# Substitutions in a minibinder against a Saccharibacteria deaminase

The target was a CMP/dCMP-type deaminase domain-containing protein from unclassified Candidatus Saccharibacteria, and the starting design was a 70-residue minibinder. Every structure and binding effect described here was computed rather than measured.

Target sequence: MMRSRDHAKLLEDAIAYTMARYEPNRHHVICVLATGRKLYRASHLDTSGGLDVCAEPIALSNAISEGDEDFVSLISVAWDGNDDTEPWVITPCGNCRQILSEYAPNLRVIIDGDTLETATIAELLPYPYSK

Starting design: NKTIELGNTLLEYDEEEDIVSIYMEDGLIAEIERSSLDGEAWADLYFFLKHEEGLSLKEIIKIFKAARKI

Here is the predicted structure of the unmutated complex.
Amino acid sequence: MMRSRDHAKLLEDAIAYTMARYEPNRHHVICVLATGRKLYRASHLDTSGGLDVCAEPIALSNAISEGDEDFVSLISVAWDGNDDTEPWVITPCGNCRQILSEYAPNLRVIIDGDTLETATIAELLPYPYSK
Amino acid sequence: NKTIELGNTLLEYDEEEDIVSIYMEDGLIAEIERSSLDGEAWADLYFFLKHEEGLSLKEIIKIFKAARKI
Repeated sequence: MMRSRDHAKLLEDAIAYTMARYEPNRHHVICVLATGRKLYRASHLDTSGGLDVCAEPIALSNAISEGDEDFVSLISVAWDGNDDTEPWVITPCGNCRQILSEYAPNLRVIIDGDTLETATIAELLPYPYSK
Repeated sequence: NKTIELGNTLLEYDEEEDIVSIYMEDGLIAEIERSSLDGEAWADLYFFLKHEEGLSLKEIIKIFKAARKI
């Protein structure tokens, strides 16, 4: 009932945070993780040499560090900092899907910025890696 | 104070207070601390510009870029 409206607010929050971190010609990813209590936000760490850290695990860790595991919804937004482009929704990569699947298998991920369509993390990774 | 015009919007930066003031036809509509690391302040500005002032995403992006660089 209120899920689509909540997801629209989540998208707008992610866009605003992406724009708040504006740097010309710098690719940014902002993740916003909503729990039943609050929003947890994170920027990816973009490094040389392939040592990047995705935003989604960082947002997840922020919530866990506060003792909050009531995971509800997640959105990730990318932007390249160009005048001719606008922020766009991305989906978690396979590595992040595995991490999220272990902590929040029923998390709703927004997968389309126009329709606000969601999928659970379990739907995004139906056969996770197991030991 | 430094100013930038963006169509019907004027930005004015007070370097001493580190505040960007945003003006439209009816006067001052919003203020934000330029160097603020508070993402909620920037998000509140976005929501205000979009929902109260009816600006498009492209217009808001231009305002944010100008506010960060003025």

The binder laid two helices against the target helix bearing Glu12 to Arg21. From the first, binder Trp42, Ala43, Tyr46 and Phe47 packed along that helix, while Glu40 formed a salt bridge with target Arg41. From the second, binder Ile60, Ile61 and Phe64 gathered around target Met19, and Lys58 and Lys65 paired with Glu86 and Asp83 in an acidic target loop. Each new design was made from, and compared with, the best so far, called the reference.

1. Changing lysine 50 to arginine left predicted affinity about the same. The lysine had only grazed target Glu12, whereas the arginine formed a salt bridge with it. Exposed ion pairs compete with water, which may explain why this one added nothing evident. Lysine was retained.

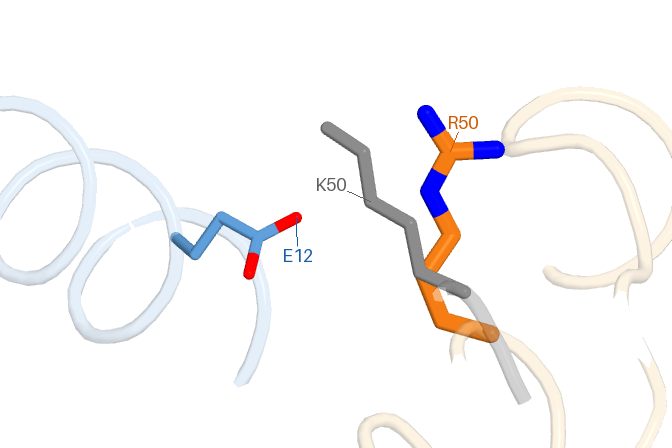
Lysine 50 to arginine beside target Glu12, with the old side chain gray, the new one orange and target residues blue. Dashes in these pictures mark polar contacts in a single prediction; the text goes by what most predictions agree on, which may be fewer bonds.

2. With lysine 58 changed to arginine, the design ranked about level with the reference. The lysine's packing and salt bridge with target Glu86 gave way to glancing contact with Asp83 and Asp84, while binder Trp42 moved from target Ala20 to Ala16. The bridge appeared dispensable, but the substitution was not kept.

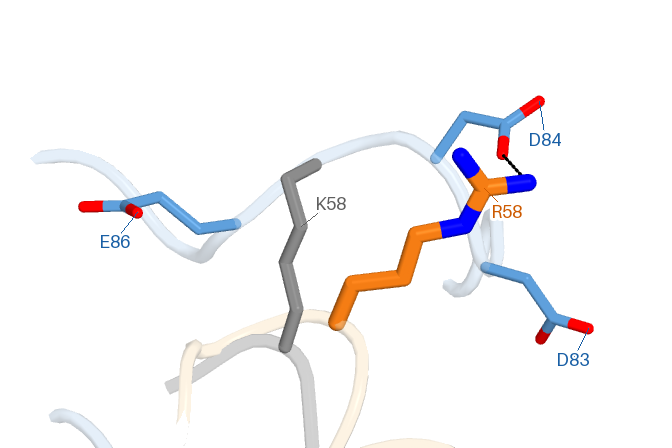
Lysine 58 to arginine, with target Asp83, Asp84 and Glu86.

3. Substituting glycine 39 to valine made little difference to predicted affinity. Glycine had scarcely reached target Tyr17; valine packed against both Tyr17 and Arg21. However, the backbone of binder Leu37 lost its hydrogen bond to Arg21, so gains and losses may have cancelled. The starting design remained the reference.

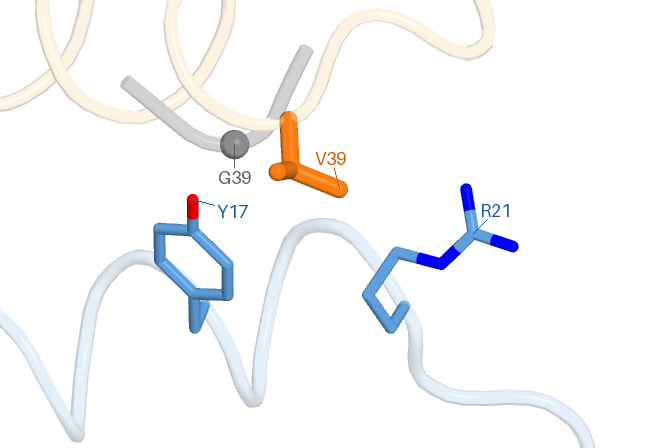
Glycine 39 to valine, with target Tyr17 and Arg21.

4. The next design combined phenylalanine 64 to leucine with arginine 68 to asparagine, and predicted affinity rose sharply. Where phenylalanine had packed only on target Met19, leucine also reached Ala16 and Ala20. Arginine had hydrogen-bonded to the backbone of Ala20; asparagine packed on Ala20 and Arg21 and hydrogen-bonded to Arg21. The binder shifted, giving up the contacts of its His51 with target Glu12, and the backbones of its Leu37, Asp38 and Gly39 now hydrogen-bonded to target Arg41. Smaller side chains plausibly let the helices seat better, though neither substitution could be credited alone. This design became the reference.

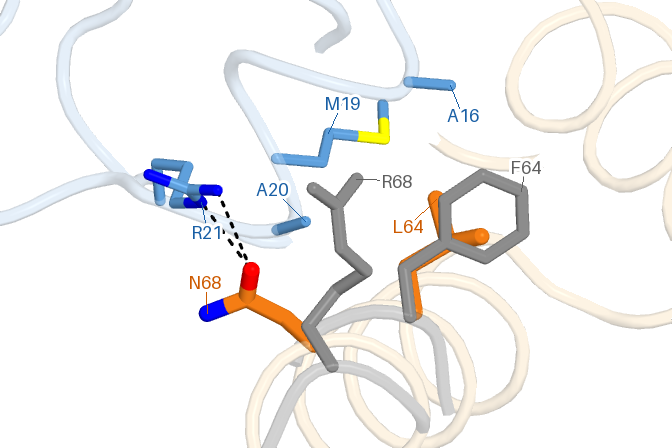
Phenylalanine 64 to leucine and arginine 68 to asparagine, superimposed in the new pose, with target Ala16, Met19, Ala20 and Arg21.

5. Alanine 43 to glycine, together with isoleucine 61 to serine, was expected to reduce affinity greatly. Alanine had packed on target Lys9, Glu12 and Asp13, but glycine made only marginal contacts. Serine hydrogen-bonded to target Asp83 while surrendering the isoleucine's packing on Met19 and Trp79. Both substitutions removed nonpolar surface, and glycine also tends to destabilize helices, so either could have been responsible. Neither was kept.

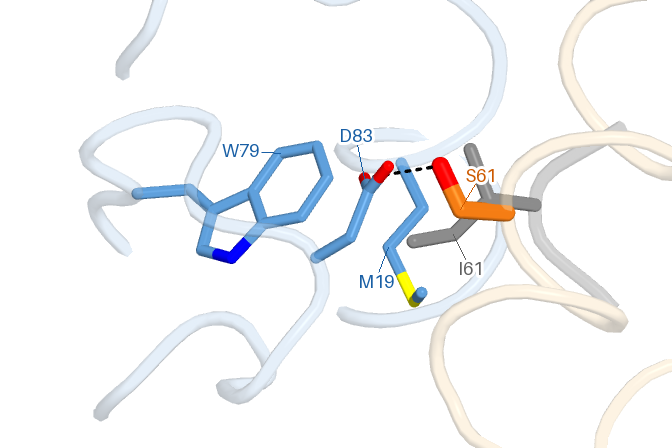
Isoleucine 61 to serine, with target Met19, Trp79 and Asp83.

6. A design carrying glutamate 40 to aspartate and leucine 64 to glutamine ranked far lower and was discarded. In the reference, the glutamate formed a salt bridge with target Lys9, and the leucine covered Ala16, Met19 and Ala20. No reliable binding arrangement emerged for the variant. Aspartate may have been too short for the bridge, or glutamine too polar for the hydrophobic patch.

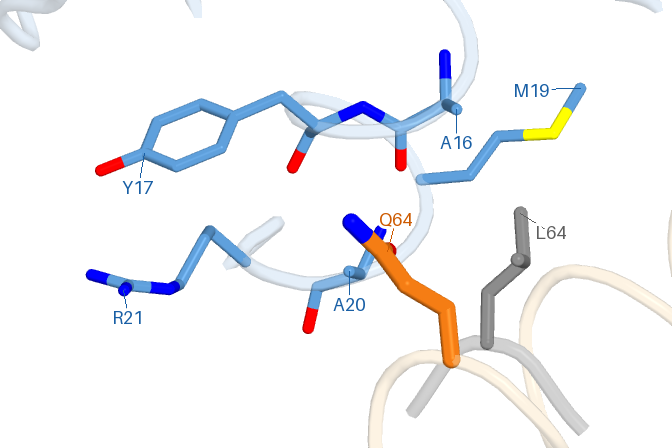
Leucine 64 to glutamine, placed in the reference pose, with target Ala16, Tyr17, Met19, Ala20 and Arg21.

7. Pairing glutamate 17 to threonine with leucine 64 to phenylalanine made predicted affinity fall steeply. Binder position 17, in a loop, had no consistent target contact in either form. Phenylalanine touched the same target residues as leucine, yet the binder shifted and its residues 37 to 39 lost their backbone hydrogen bonds to target Arg41. The bulkier ring was the likelier cause, although the loop substitution could not be excluded. The reference stood.

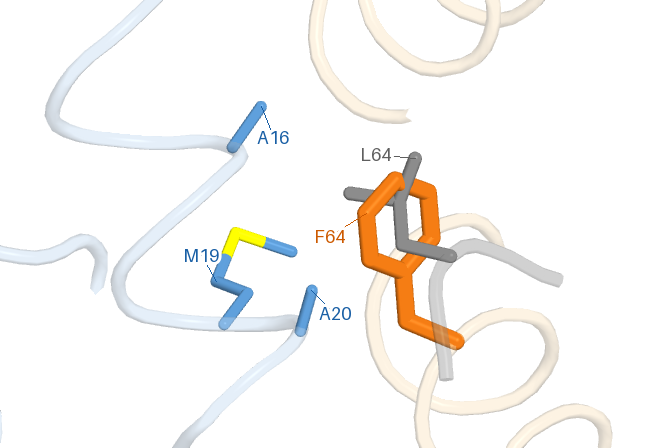
Leucine 64 to phenylalanine, with target Ala16, Met19 and Ala20.

8. Alanine 43 to methionine with leucine 64 to lysine also ranked far below the reference. Methionine lay on target Asp13, Ala16 and Tyr17 instead of the alanine's site by Lys9 and Glu12, and of the leucine's partners, lysine kept only Met19. Again the binder moved and lost its backbone bonds to target Arg41. Crowding at position 43, charge at position 64, or both may have displaced it. The pair was dropped.

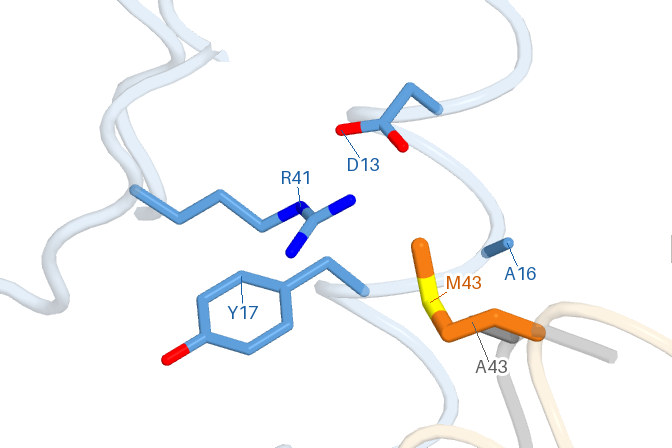
Alanine 43 to methionine, superimposed in the new pose, with target Asp13, Ala16, Tyr17 and Arg41.

9. When the substitution was leucine 37 to glutamate, predicted affinity decreased markedly. The glutamate formed a salt bridge with target Lys38 but came near the like charge of target Glu66. Binder residues 37 and 38 lost their backbone bonds to target Arg41, and binder Trp42 no longer packed on Ala16 and Tyr17. The new ion pair apparently could not repay these losses, and leucine stayed.

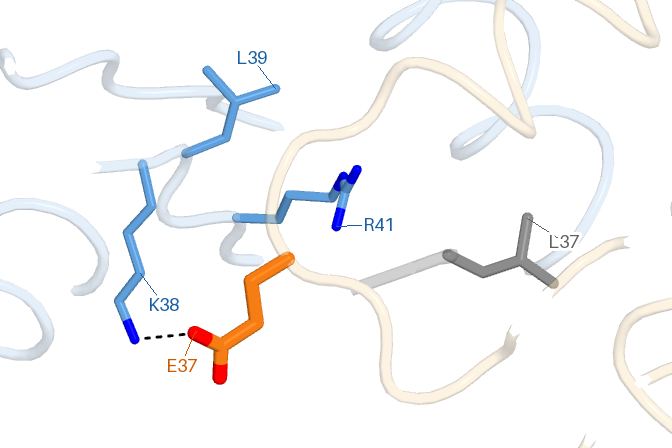
Leucine 37 to glutamate, superimposed in the new pose, with target Lys38, Leu39 and Arg41.

10. Tryptophan 42 to phenylalanine was expected to reduce affinity substantially. The smaller ring still packed on target Ala16, Tyr17 and Ala20, but binder Leu37 lost its bond to target Arg41, and binder Glu40 separated from target Lys9. The larger indole probably helped position the start of the helix, and it was retained.

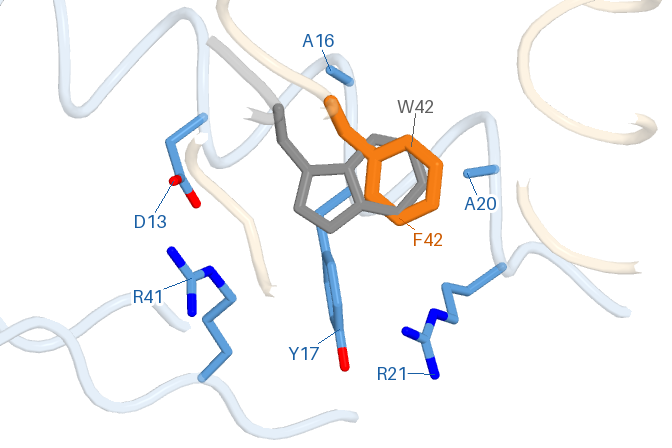
Tryptophan 42 to phenylalanine, with nearby target residues including Ala16, Tyr17, Ala20 and Arg41.

11. The design with phenylalanine 47 changed to arginine ranked much lower. Packing on target Glu12 was exchanged for a salt bridge, and binder Lys69 gained another with target Glu23. Meanwhile, binder Leu37 and Gly39 lost their bonds to target Arg41, and binder Trp42 left Ala16. Complementary charges seemed a poor substitute for the original fit, so phenylalanine remained.

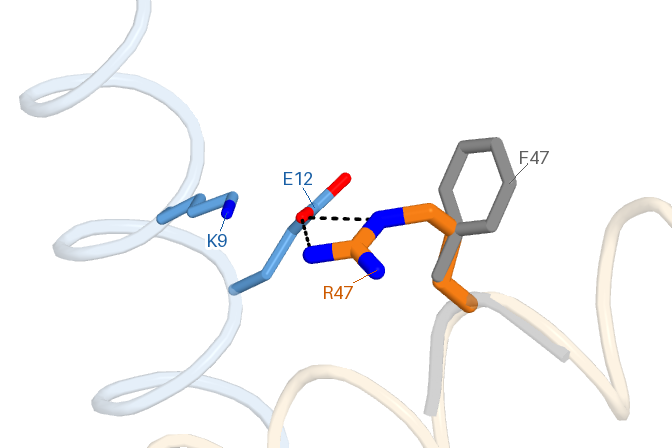
Phenylalanine 47 to arginine, with target Lys9 and Glu12.

12. Predicted affinity fell heavily with aspartate 38 to tryptophan and asparagine 68 to glutamate. The aspartate's backbone had bonded to target Arg41, and the asparagine had engaged Ala20 and Arg21. Although glutamate might in principle pair with Arg21, the variant could not be placed on the target with confidence. The effects of added bulk and added charge could not be separated, and both were set aside.

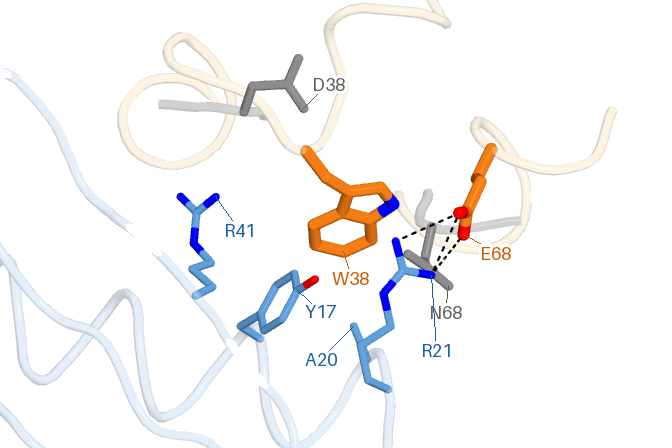
Aspartate 38 to tryptophan and asparagine 68 to glutamate, with target Tyr17, Ala20, Arg21 and Arg41.

13. Alanine 41 to glutamate produced a large decrease in predicted affinity and was not kept. Neither side chain made lasting contact with the target, so the interface contacts did not explain the result.

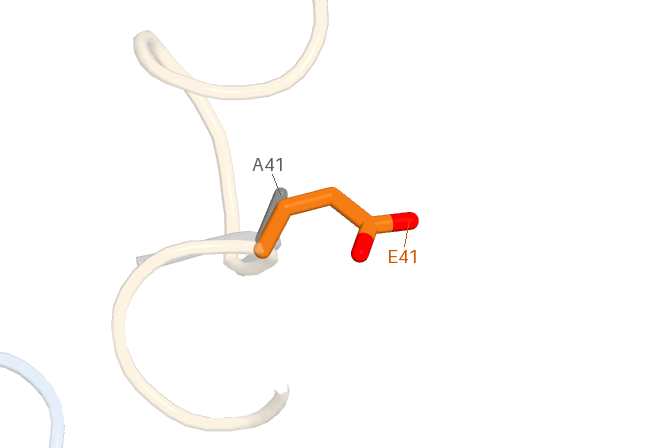
Alanine 41 to glutamate, with no target residue near enough to be shown.

14. Combining glutamate 40 to glutamine with leucine 57 to arginine gave a design that ranked far lower. Glutamine removed the charge that had paired with target Lys9, while arginine replaced a leucine packed along target Asp84, Thr85 and Glu86. Despite that loop's acidity, no dependable pose was found. Either substitution might have been the cause, and the reference was unchanged.

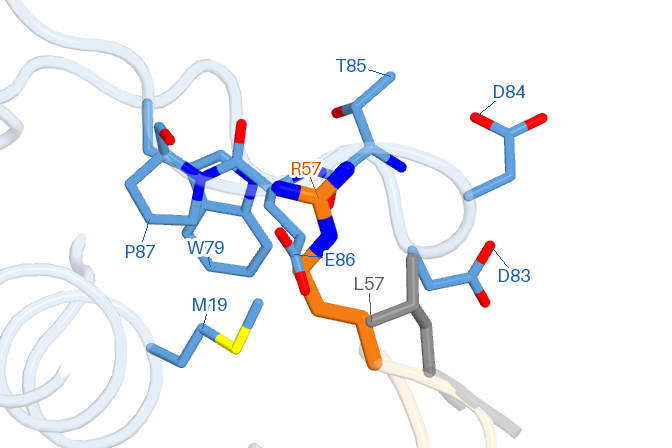
Leucine 57 to arginine, placed in the reference pose, with nearby target residues including Met19, Asp84, Thr85 and Glu86.

15. With tyrosine 46 to phenylalanine and leucine 57 to arginine, predicted affinity decreased greatly. Phenylalanine preserved the packing on target Glu12, Ile15 and Ala16 but lacked the hydroxyl that had bonded to Glu86. The binder adopted a different pose, with arginine away from the acidic loop, packing on target Ile15, hydrogen-bonding to the backbone of Gly113 and pairing with Asp114. Losing both holds on the loop may have allowed this rearrangement. Neither substitution was carried forward.

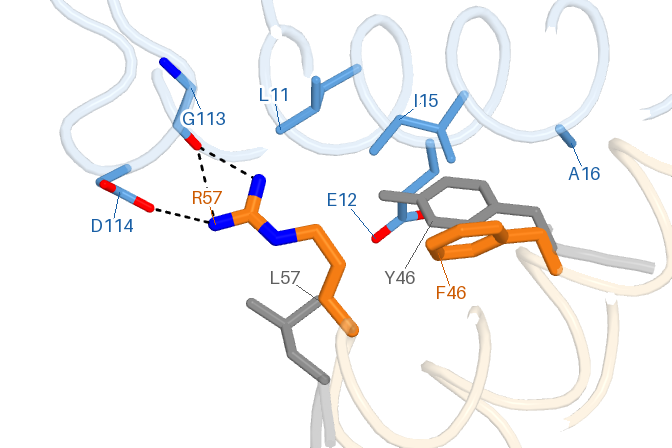
Leucine 57 to arginine and tyrosine 46 to phenylalanine, superimposed in the new pose, with target residues including Glu12, Ile15, Ala16, Gly113 and Asp114.

16. Changing aspartate 38 to glutamate increased predicted affinity. Position 38 lost its backbone bond to target Arg41 and merely brushed Leu39 and Arg41, although binder Leu37 and Gly39 kept their bonds. Elsewhere, binder Tyr46 gained packing on target Glu86. The local contacts did not account for the gain; a subtle reseating of the helix was one possibility. This design became the reference.

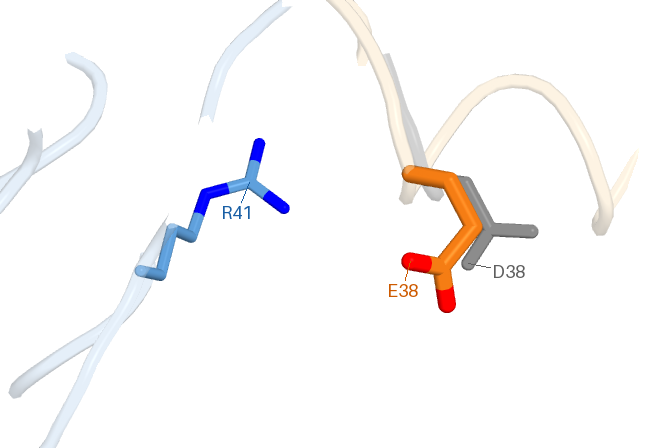
Aspartate 38 to glutamate beside target Arg41.

That last design was the best overall. It carried aspartate 38 to glutamate, phenylalanine 64 to leucine and arginine 68 to asparagine, ranked far higher than the start, and had a confidently predicted interface.

Final design: NKTIELGNTLLEYDEEEDIVSIYMEDGLIAEIERSSLEGEAWADLYFFLKHEEGLSLKEIIKILKAANKI

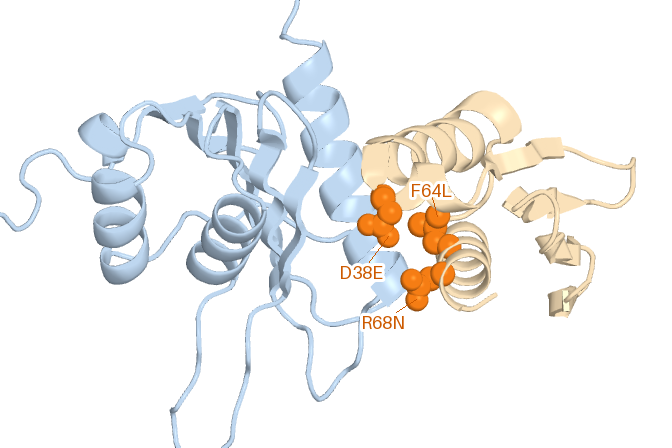
The final complex, with the target pale blue, the binder pale orange and the side chains that differ from the start as orange spheres.

The predictions favored close nonpolar packing around target Ala16, Met19 and Ala20, with tryptophan rather than phenylalanine at binder position 42. The best design also had a small alanine at 43 and aliphatic side chains at 57, 61 and 64, although these were tested only in paired substitutions. Polar contacts framed this core: binder Glu40 and Asp44 met target Lys9, binder Tyr46 and Lys50 met Glu86, and the short, neutral Asn68 met Arg21. The backbones of binder Leu37 and Gly39 held target Arg41, a contact that many lower-ranked designs lost in whole or in part, and glutamate was preferred to aspartate between them. The predictions disfavored glutamate at binder position 41, and replacing the hydrophobic residues at 37 or 47 with charged ones, even when new salt bridges formed.